# A nanobody against a RidA family protein

The target was a RidA family protein from Dermacoccaceae: MKATISWWDLADTGQTIDSLRRQLEHDGVTEWSKVSGLRVKIWISDPTTDRWGAVMLWDDYADQADTPPNRAAQLIGSPATMRFTADVELIVEGPGEKGLS

The starting nanobody, numbered sequentially along its chain: QVQLQESGGGLVQAGGSLRLSCAASEHDSSIQVAGWFRQAPGKEREFVAAIDWIEGPTYYADSVKGRFTISRDNAKRTQYLQMSSLKPEDTAVYYCAASRLFLALDPLAKYDYWGQGTQVTVSS

Predicted structure:
Amino acid sequence: MKATISWWDLADTGQTIDSLRRQLEHDGVTEWSKVSGLRVKIWISDPTTDRWGAVMLWDDYADQADTPPNRAAQLIGSPATMRFTADVELIVEGPGEKGLS
Amino acid sequence: QVQLQESGGGLVQAGGSLRLSCAASEHDSSIQVAGWFRQAPGKEREFVAAIDWIEGPTYYADSVKGRFTISRDNAKRTQYLQMSSLKPEDTAVYYCAASRLFLALDPLAKYDYWGQGTQVTVSS
Repeated sequence: MKATISWWDLADTGQTIDSLRRQLEHDGVTEWSKVSGLRVKIWISDPTTDRWGAVMLWDDYADQADTPPNRAAQLIGSPATMRFTADVELIVEGPGEKGLS
Repeated sequence: QVQLQESGGGLVQAGGSLRLSCAASEHDSSIQVAGWFRQAPGKEREFVAAIDWIEGPTYYADSVKGRFTISRDNAKRTQYLQMSSLKPEDTAVYYCAASRLFLALDPLAKYDYWGQGTQVTVSS
């Protein structure tokens, strides 16, 4: 299993966390639920550093280059500022509340 | 673990063309960026070209811009360097490289995986 972490620095891009959140709420999520070998995609943001990004977990056989167009990349007009992939060693599910409210 | 193997090097006359290939391990799809470097005798290893494996943008050293083209075939897990209008100063050992880290502001930074190199010799 692989974990991929990515983000865009939004400074001077014409996009904001709010604009990207609205687009995410409007469309683009369902395509990711159909991606072969994708186990989970988590969209993340940090208003302190003005960043938008994602964390993804992939099966080892998954082709990360064969995915639907990234909506943030399309709106921003550039590839991610940073993208990093590492091996997942272990996952433990803790006793926290399940699902997002 | 990514394993890289270059092929396609050799001797070519100035003005000629050559295509280098670099195959990555079949079961590792974690590559985020791939590229080519070269080292001539007595010189430092220098950047030649890179490709964002995921999104597709390409980057070139000024010395090869317009003459060399980097590309990828994702299904074959292979990157290519098409070299045209070759000059004697292009003579070097060419190394393919890859990383699990892509930095848009520094696409040349820190490559983790390296091939063993293939010799390209351009005769006048």

All structures and binding effects described here came from computation rather than measurement.

## CDR2 and CDR3 around the target's R83

The first design carried D52N/E55D in CDR2, and its predicted grip on the target loosened sharply. D52 had formed a salt bridge with the target's R83, and E55 had rested against the target's P79. Asparagine removed a negative charge and aspartate shortened a side chain, but with no reliable pose the effects could not be separated.

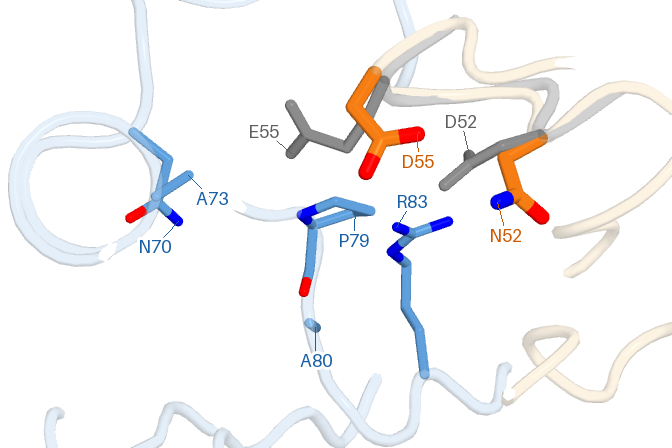
D52N/E55D laid onto the earlier pose near target P79 and R83, with old side chains gray, new ones orange and target residues blue. Here and below, any dashes link polar atoms that lie close in one sampled model; some don't hold up in repeat predictions, and the text doesn't count them.

Following I54L, also in CDR2, the target was predicted to be bound far worse than by the running best. I54 had packed against the target's Q64, A65 and R83, and the variant could not be placed with confidence. Leucine is the same size but branches farther from the backbone, which suggested that shape mattered here.

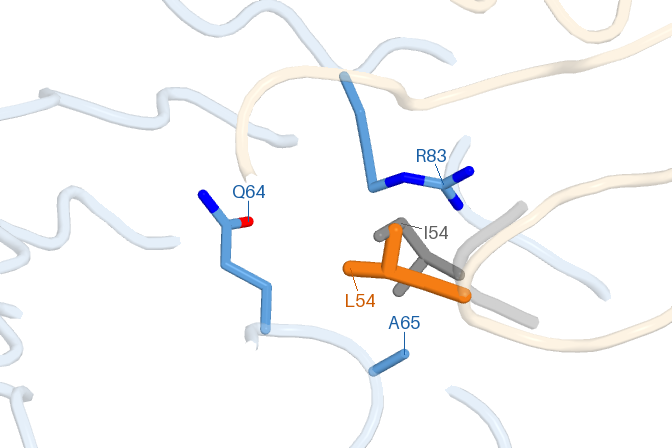
I54L beside target Q64, A65 and R83.

Against the running best, R100I in CDR3 was predicted to make a much poorer binder. R100 had lain near the like-charged K2 of the target, but it also packed on target F84 and T85, paired backbones with T85 and formed a salt bridge with D87. Isoleucine gave no dependable pose, leaving open whether lost contacts or its branched shape were responsible.

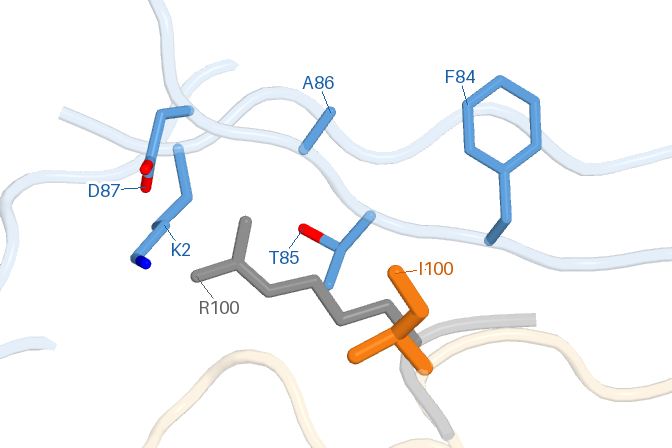
R100I near target K2, T85 and D87.

P57Y in CDR2 was expected to come out ahead of the running best if tested. Proline had touched only the target's P79, whereas tyrosine covered both S78 and P79, although the binder's E55 lost its own packing there. Aromatic rings stack well on proline, a plausible source of the gain. The edit was carried forward.

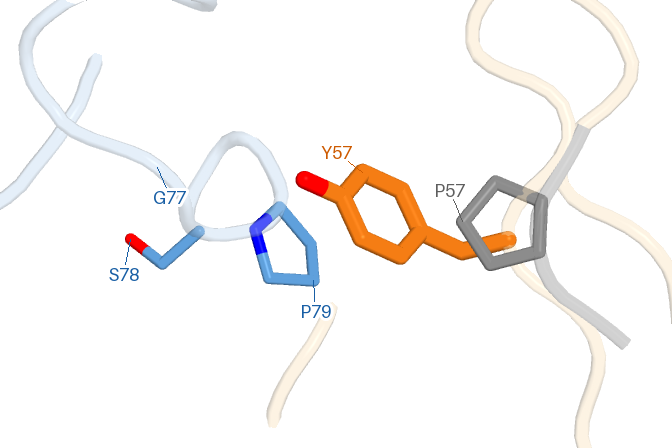
P57Y beside target G77, S78 and P79.

The modelled grip of S30Q/E55M/F102W, which spanned all three CDRs, was far looser. S30 had packed on the target's T85, and E55 had only grazed target A73 and R83. F102 had lain against the target's P79 and R83 while pairing backbones with R83. Larger residues at 30 and 102 may have crowded the interface, but no convincing pose emerged.

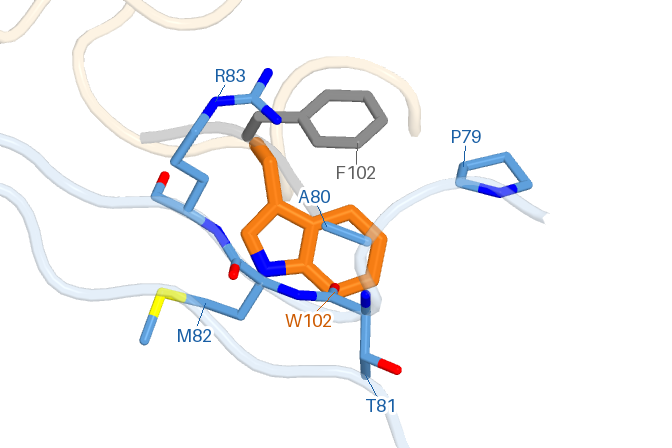
F102W laid onto the earlier pose, near target P79 and R83.

Following E55D alone, binding was predicted to be far worse than with the running best. Aspartate actually gained a salt bridge with the target's R83, which glutamate had scarcely reached, while the binder's R100 lost its packing on target T85. These contacts did not explain so large a loss, and an added ion pair was evidently no guarantee of improvement.

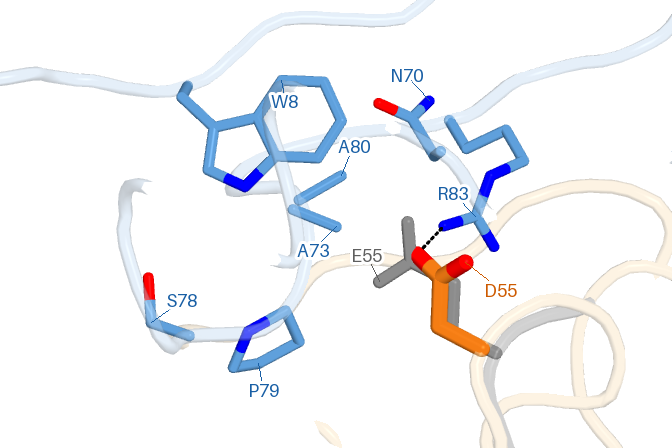
E55D near target A73, P79 and R83.

## CDR1 and CDR3 along the target's T81 to D87

D28F/R100Y/L103Y was predicted to leave the nanobody a poorer binder than the running best. In CDR1, D28 had only brushed the target's K2, and phenylalanine found no steady partner. Y100 kept the backbone bond to target T85 but gave up arginine's packing and salt bridge, while Y103 added target T81 to its contact with M82. The binder's S29 gained a backbone bond to target Q64, but S30 and Q32 stopped packing on T85. Thinner contact around T85 may have outweighed the gains.

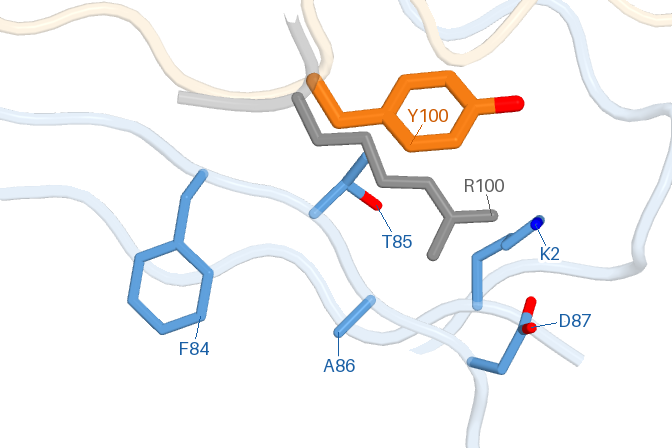
R100Y near target F84, T85 and D87.

If tested, S30L/Y57L/F102R was expected to fall far behind the running best. It enlarged the residue on the target's T85, removed both aromatic rings from target P79 and put a positive charge near target R83. Any of these could have hurt, and the modelled pose was too uncertain to distinguish them.

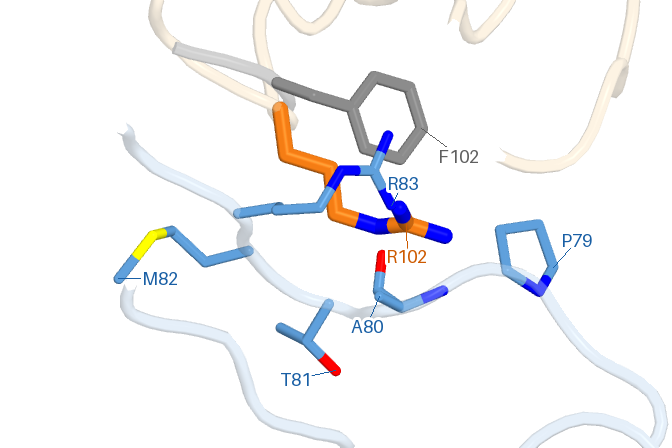
F102R laid onto the earlier pose, near target P79 and R83.

With S30L/E55I, the computed grip again loosened greatly. Hydrophobic side chains replaced the small serine on the target's T85 and the glutamate at the fringe of target A73 and R83. No trustworthy pose resulted. Every design that enlarged position 30 had so far fared badly, though always alongside other edits.

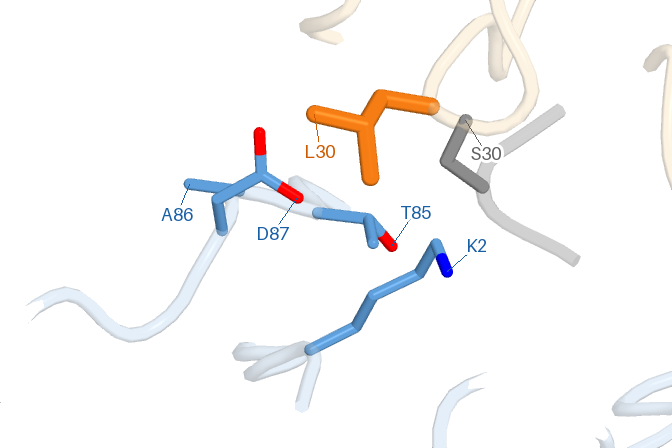
S30L near target K2, T85 and D87.

Following F102L, the target was predicted to be bound less well than by the running best. Leucine preserved the backbone pairing with the target's R83 but lost the ring's packing on P79 and R83, and the binder's R100 no longer packed on target T85. The broad, flat face of phenylalanine seemed to supply something that a smaller hydrophobe could not.

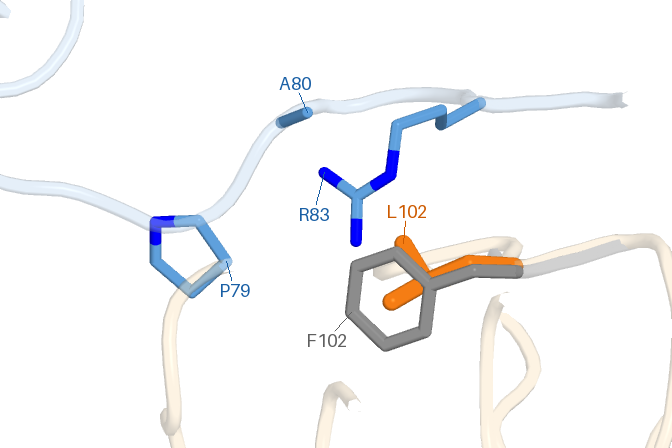
F102L near target P79, A80 and R83.

## The target's D59 to Q64 loop and the contacts at P79 and M82

Against the running best, S29H in CDR1 was predicted to leave binding about the same. Serine had hydrogen-bonded to the backbone of the target's D60 and A62, and its own backbone had bonded to target Q64. Histidine instead packed on target A62 and D63, apparently an even trade.

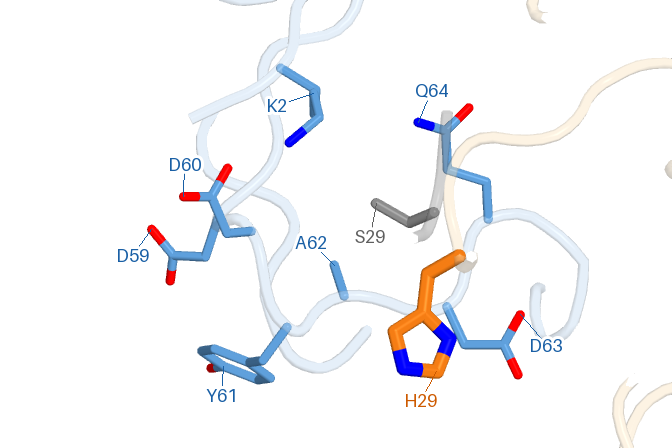
S29H beside target D60, A62, D63 and Q64.

D52E/L103F was expected to finish far behind the running best in a test. E52 retained the salt bridge with the target's R83, and F103 still packed on target M82, but the binder's F102 lost its packing on R83. The larger side chains may have disturbed the fit around that arginine, although the contacts changed too little to account for the size of the drop.

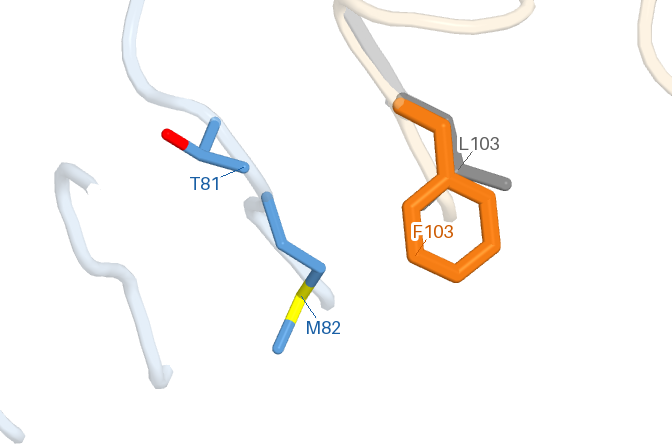
L103F beside target T81 and M82.

The grip of S29N/Y59F was predicted to tighten. N29 hydrogen-bonded to the backbone of the target's D59 and A62, packed on D60 and kept the backbone bond to Q64. The binder's H27 also gained bonds to the backbone of target D60 and A62. In CDR2, F59 packed on the target's P79, which tyrosine had hardly reached, while the binder's R100 lost its packing on T85. An amide suits exposed backbone and a nonpolar ring suits proline, so either edit could have helped. Both were kept.

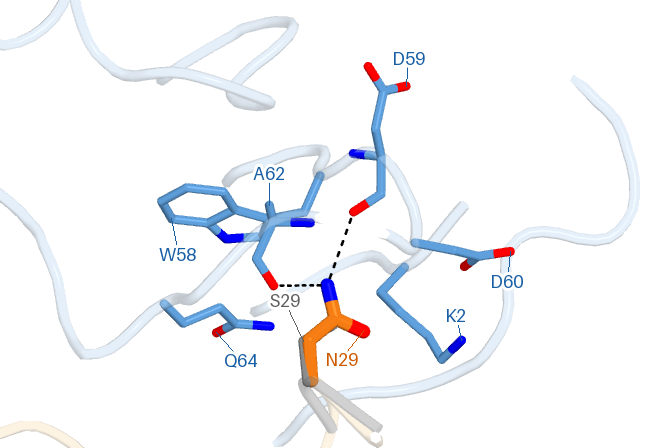
S29N beside target D59, D60, A62 and Q64.

Following Y57Q, predicted binding was weaker than with the running best. Y57 had packed on the target's S78 and P79 and, in this background, hydrogen-bonded to the S78 backbone. Glutamine only skimmed P79. The binder's H27 also lost its bonds to the target loop, though R100 regained packing on T85. Together with P57Y, this pointed to the value of tyrosine here.

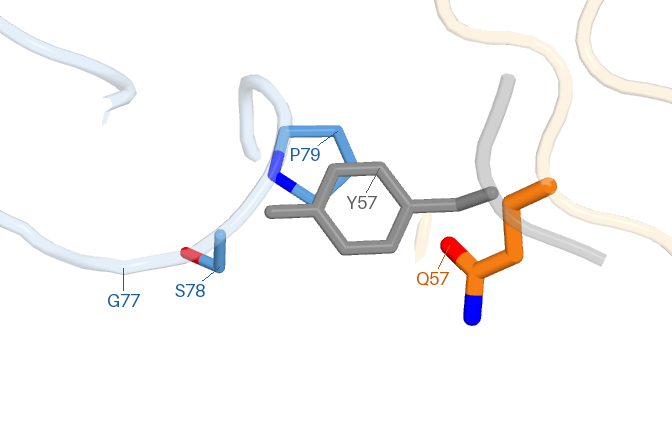
Y57Q beside target G77, S78 and P79.

S30G/D106N/D112N was predicted to leave the binder essentially unchanged against the running best. Glycine reduced the packing on the target's K2 and T85 to a light touch, and CDR3 positions 106 and 112 had no steady target contact before or after. The binder's N29 gained a hydrogen bond to K2 and R100 packed on K2 and T85, while H27 lost its bond to target A62. These shifts seemed to cancel, and the edits were not kept.

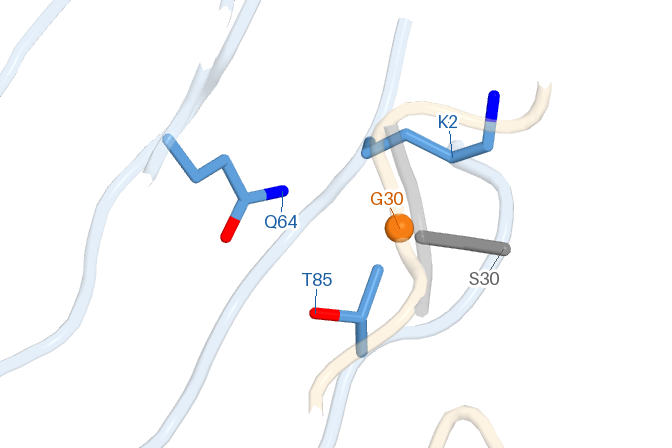
S30G near target K2, Q64 and T85.

If tested, L103P was expected to trail the running best by a wide margin. Proline still packed on the target's M82, but the binder's H27 lost its bonds to target D60 and A62, and Q32 its packing on T85. Binder residues 102 and 104 both paired with the target's backbone, so a conformationally restricted proline between them may have strained CDR3.

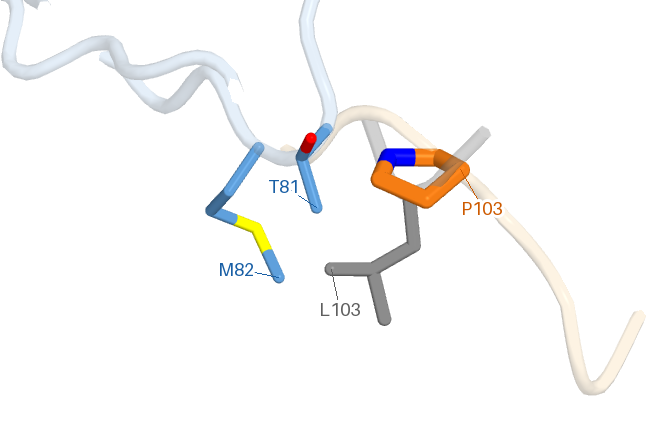
L103P beside target T81 and M82.

## The flanks of the target strand, at P79 and K2

The predicted grip of S30D/E55W/Y57V loosened drastically. Aspartate put a charge where serine had packed on the target's K2 and T85, and tryptophan added bulk where glutamate had lightly met target N70, A73 and R83. Valine removed the tyrosine from target S78 and P79. Without a credible pose, no single edit could be blamed.

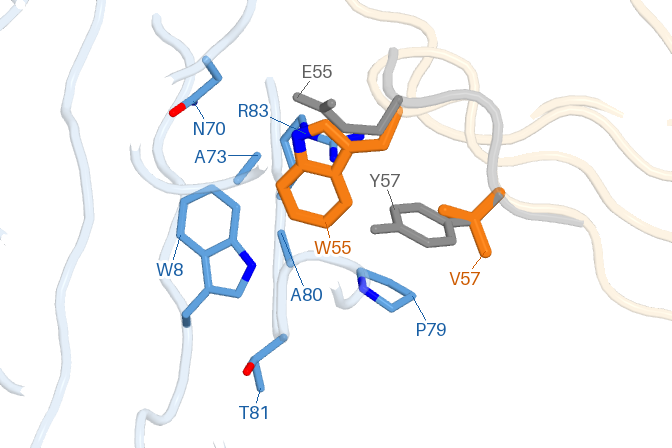
E55W and Y57V laid onto the earlier pose, near target N70, A73, P79 and R83.

Following S30G/V33A/Y111V, the target was predicted to be bound better than by the running best. G30 exchanged serine's packing for a hydrogen bond from its backbone to the target's T85. The binder's N29 and R100 gained contacts with target K2, Q32 shifted its packing from target T85 to F84, and H27 lost its bond to target A62. Neither position 33 in CDR1 nor 111 in CDR3 touched the target steadily, before or after. Since S30G had been neutral in other company, these smaller side chains may have helped indirectly, by letting the loops settle. All three edits were carried forward.

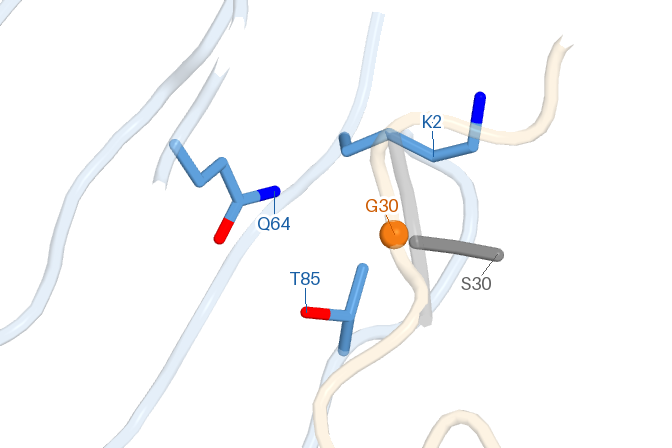
S30G beside target K2, Q64 and T85.

Against the running best, Q32E/R100S was predicted to make an equally good binder. In CDR1, E32 kept glutamine's hydrogen bonds to the target's Q64 and T85, and added a salt bridge and a backbone bond to R83, plus packing on T85. S100 retained only the backbone pairing with T85, shedding both the salt bridge to target D87 and the like-charge encounter with K2. The binder's D28 now paired with K2, and H27 gained loop contacts as N29 lost some. Arginine thus appeared replaceable in this combination, but the running best stood.

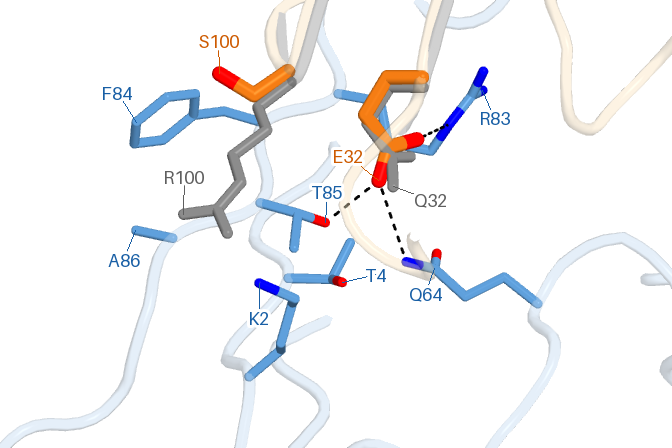
Q32E/R100S near target K2, Q64, R83 and T85.

## The interface as a whole

The best design combined S29N/S30G/V33A/P57Y/Y59F/Y111V. It had a confidently modelled interface and was predicted to bind far better than the starting nanobody.

Its sequence was: QVQLQESGGGLVQAGGSLRLSCAASEHDNGIQAAGWFRQAPGKEREFVAAIDWIEGYTFYADSVKGRFTISRDNAKRTQYLQMSSLKPEDTAVYYCAASRLFLALDPLAKVDYWGQGTQVTVSS

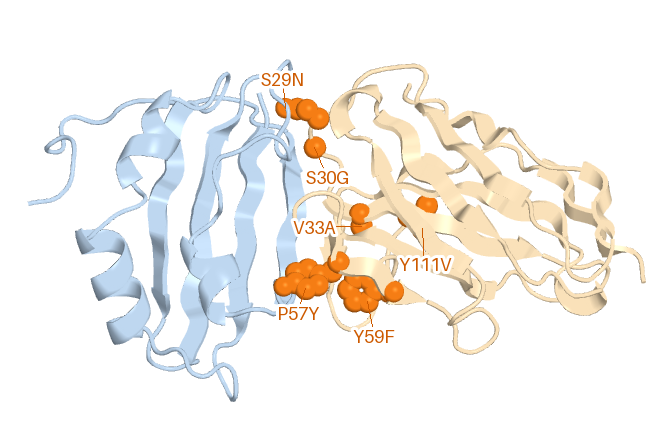
The final complex, with the target pale blue, the binder pale orange and side chains that differ from the start as orange spheres.

The predictions favored a CDR3 that paired backbones with the target's T81, R83 and T85 through binder positions 104, 102 and 100. Leucines at 101 and 103 covered target M82, and arginine at 100 reached target D87, though serine sufficed alongside E32. Around the target's R83, the preferred binder residues were aspartate at 52, isoleucine at 54 and phenylalanine at 102. The target's P79 favored aromatic partners, with tyrosine at binder position 57 the clearest case and phenylalanine at 59 supported only jointly. In CDR1, the favored combination was a hydrogen-bonding asparagine at 29, a very small residue at 30 and a polar one at 32, facing the target's K2, Q64 and T85 and the loop around D60.

The predictions disfavored proline at binder position 103, isoleucine at 100 and the loss of the ring at 57 or 102. Designs that enlarged position 30 or altered 52 or 55 also fared badly, although mostly with several edits at once. Even the conservative I54L and E55D brought large predicted losses, so shape and reach near the target's R83 appeared to matter as much as chemical class.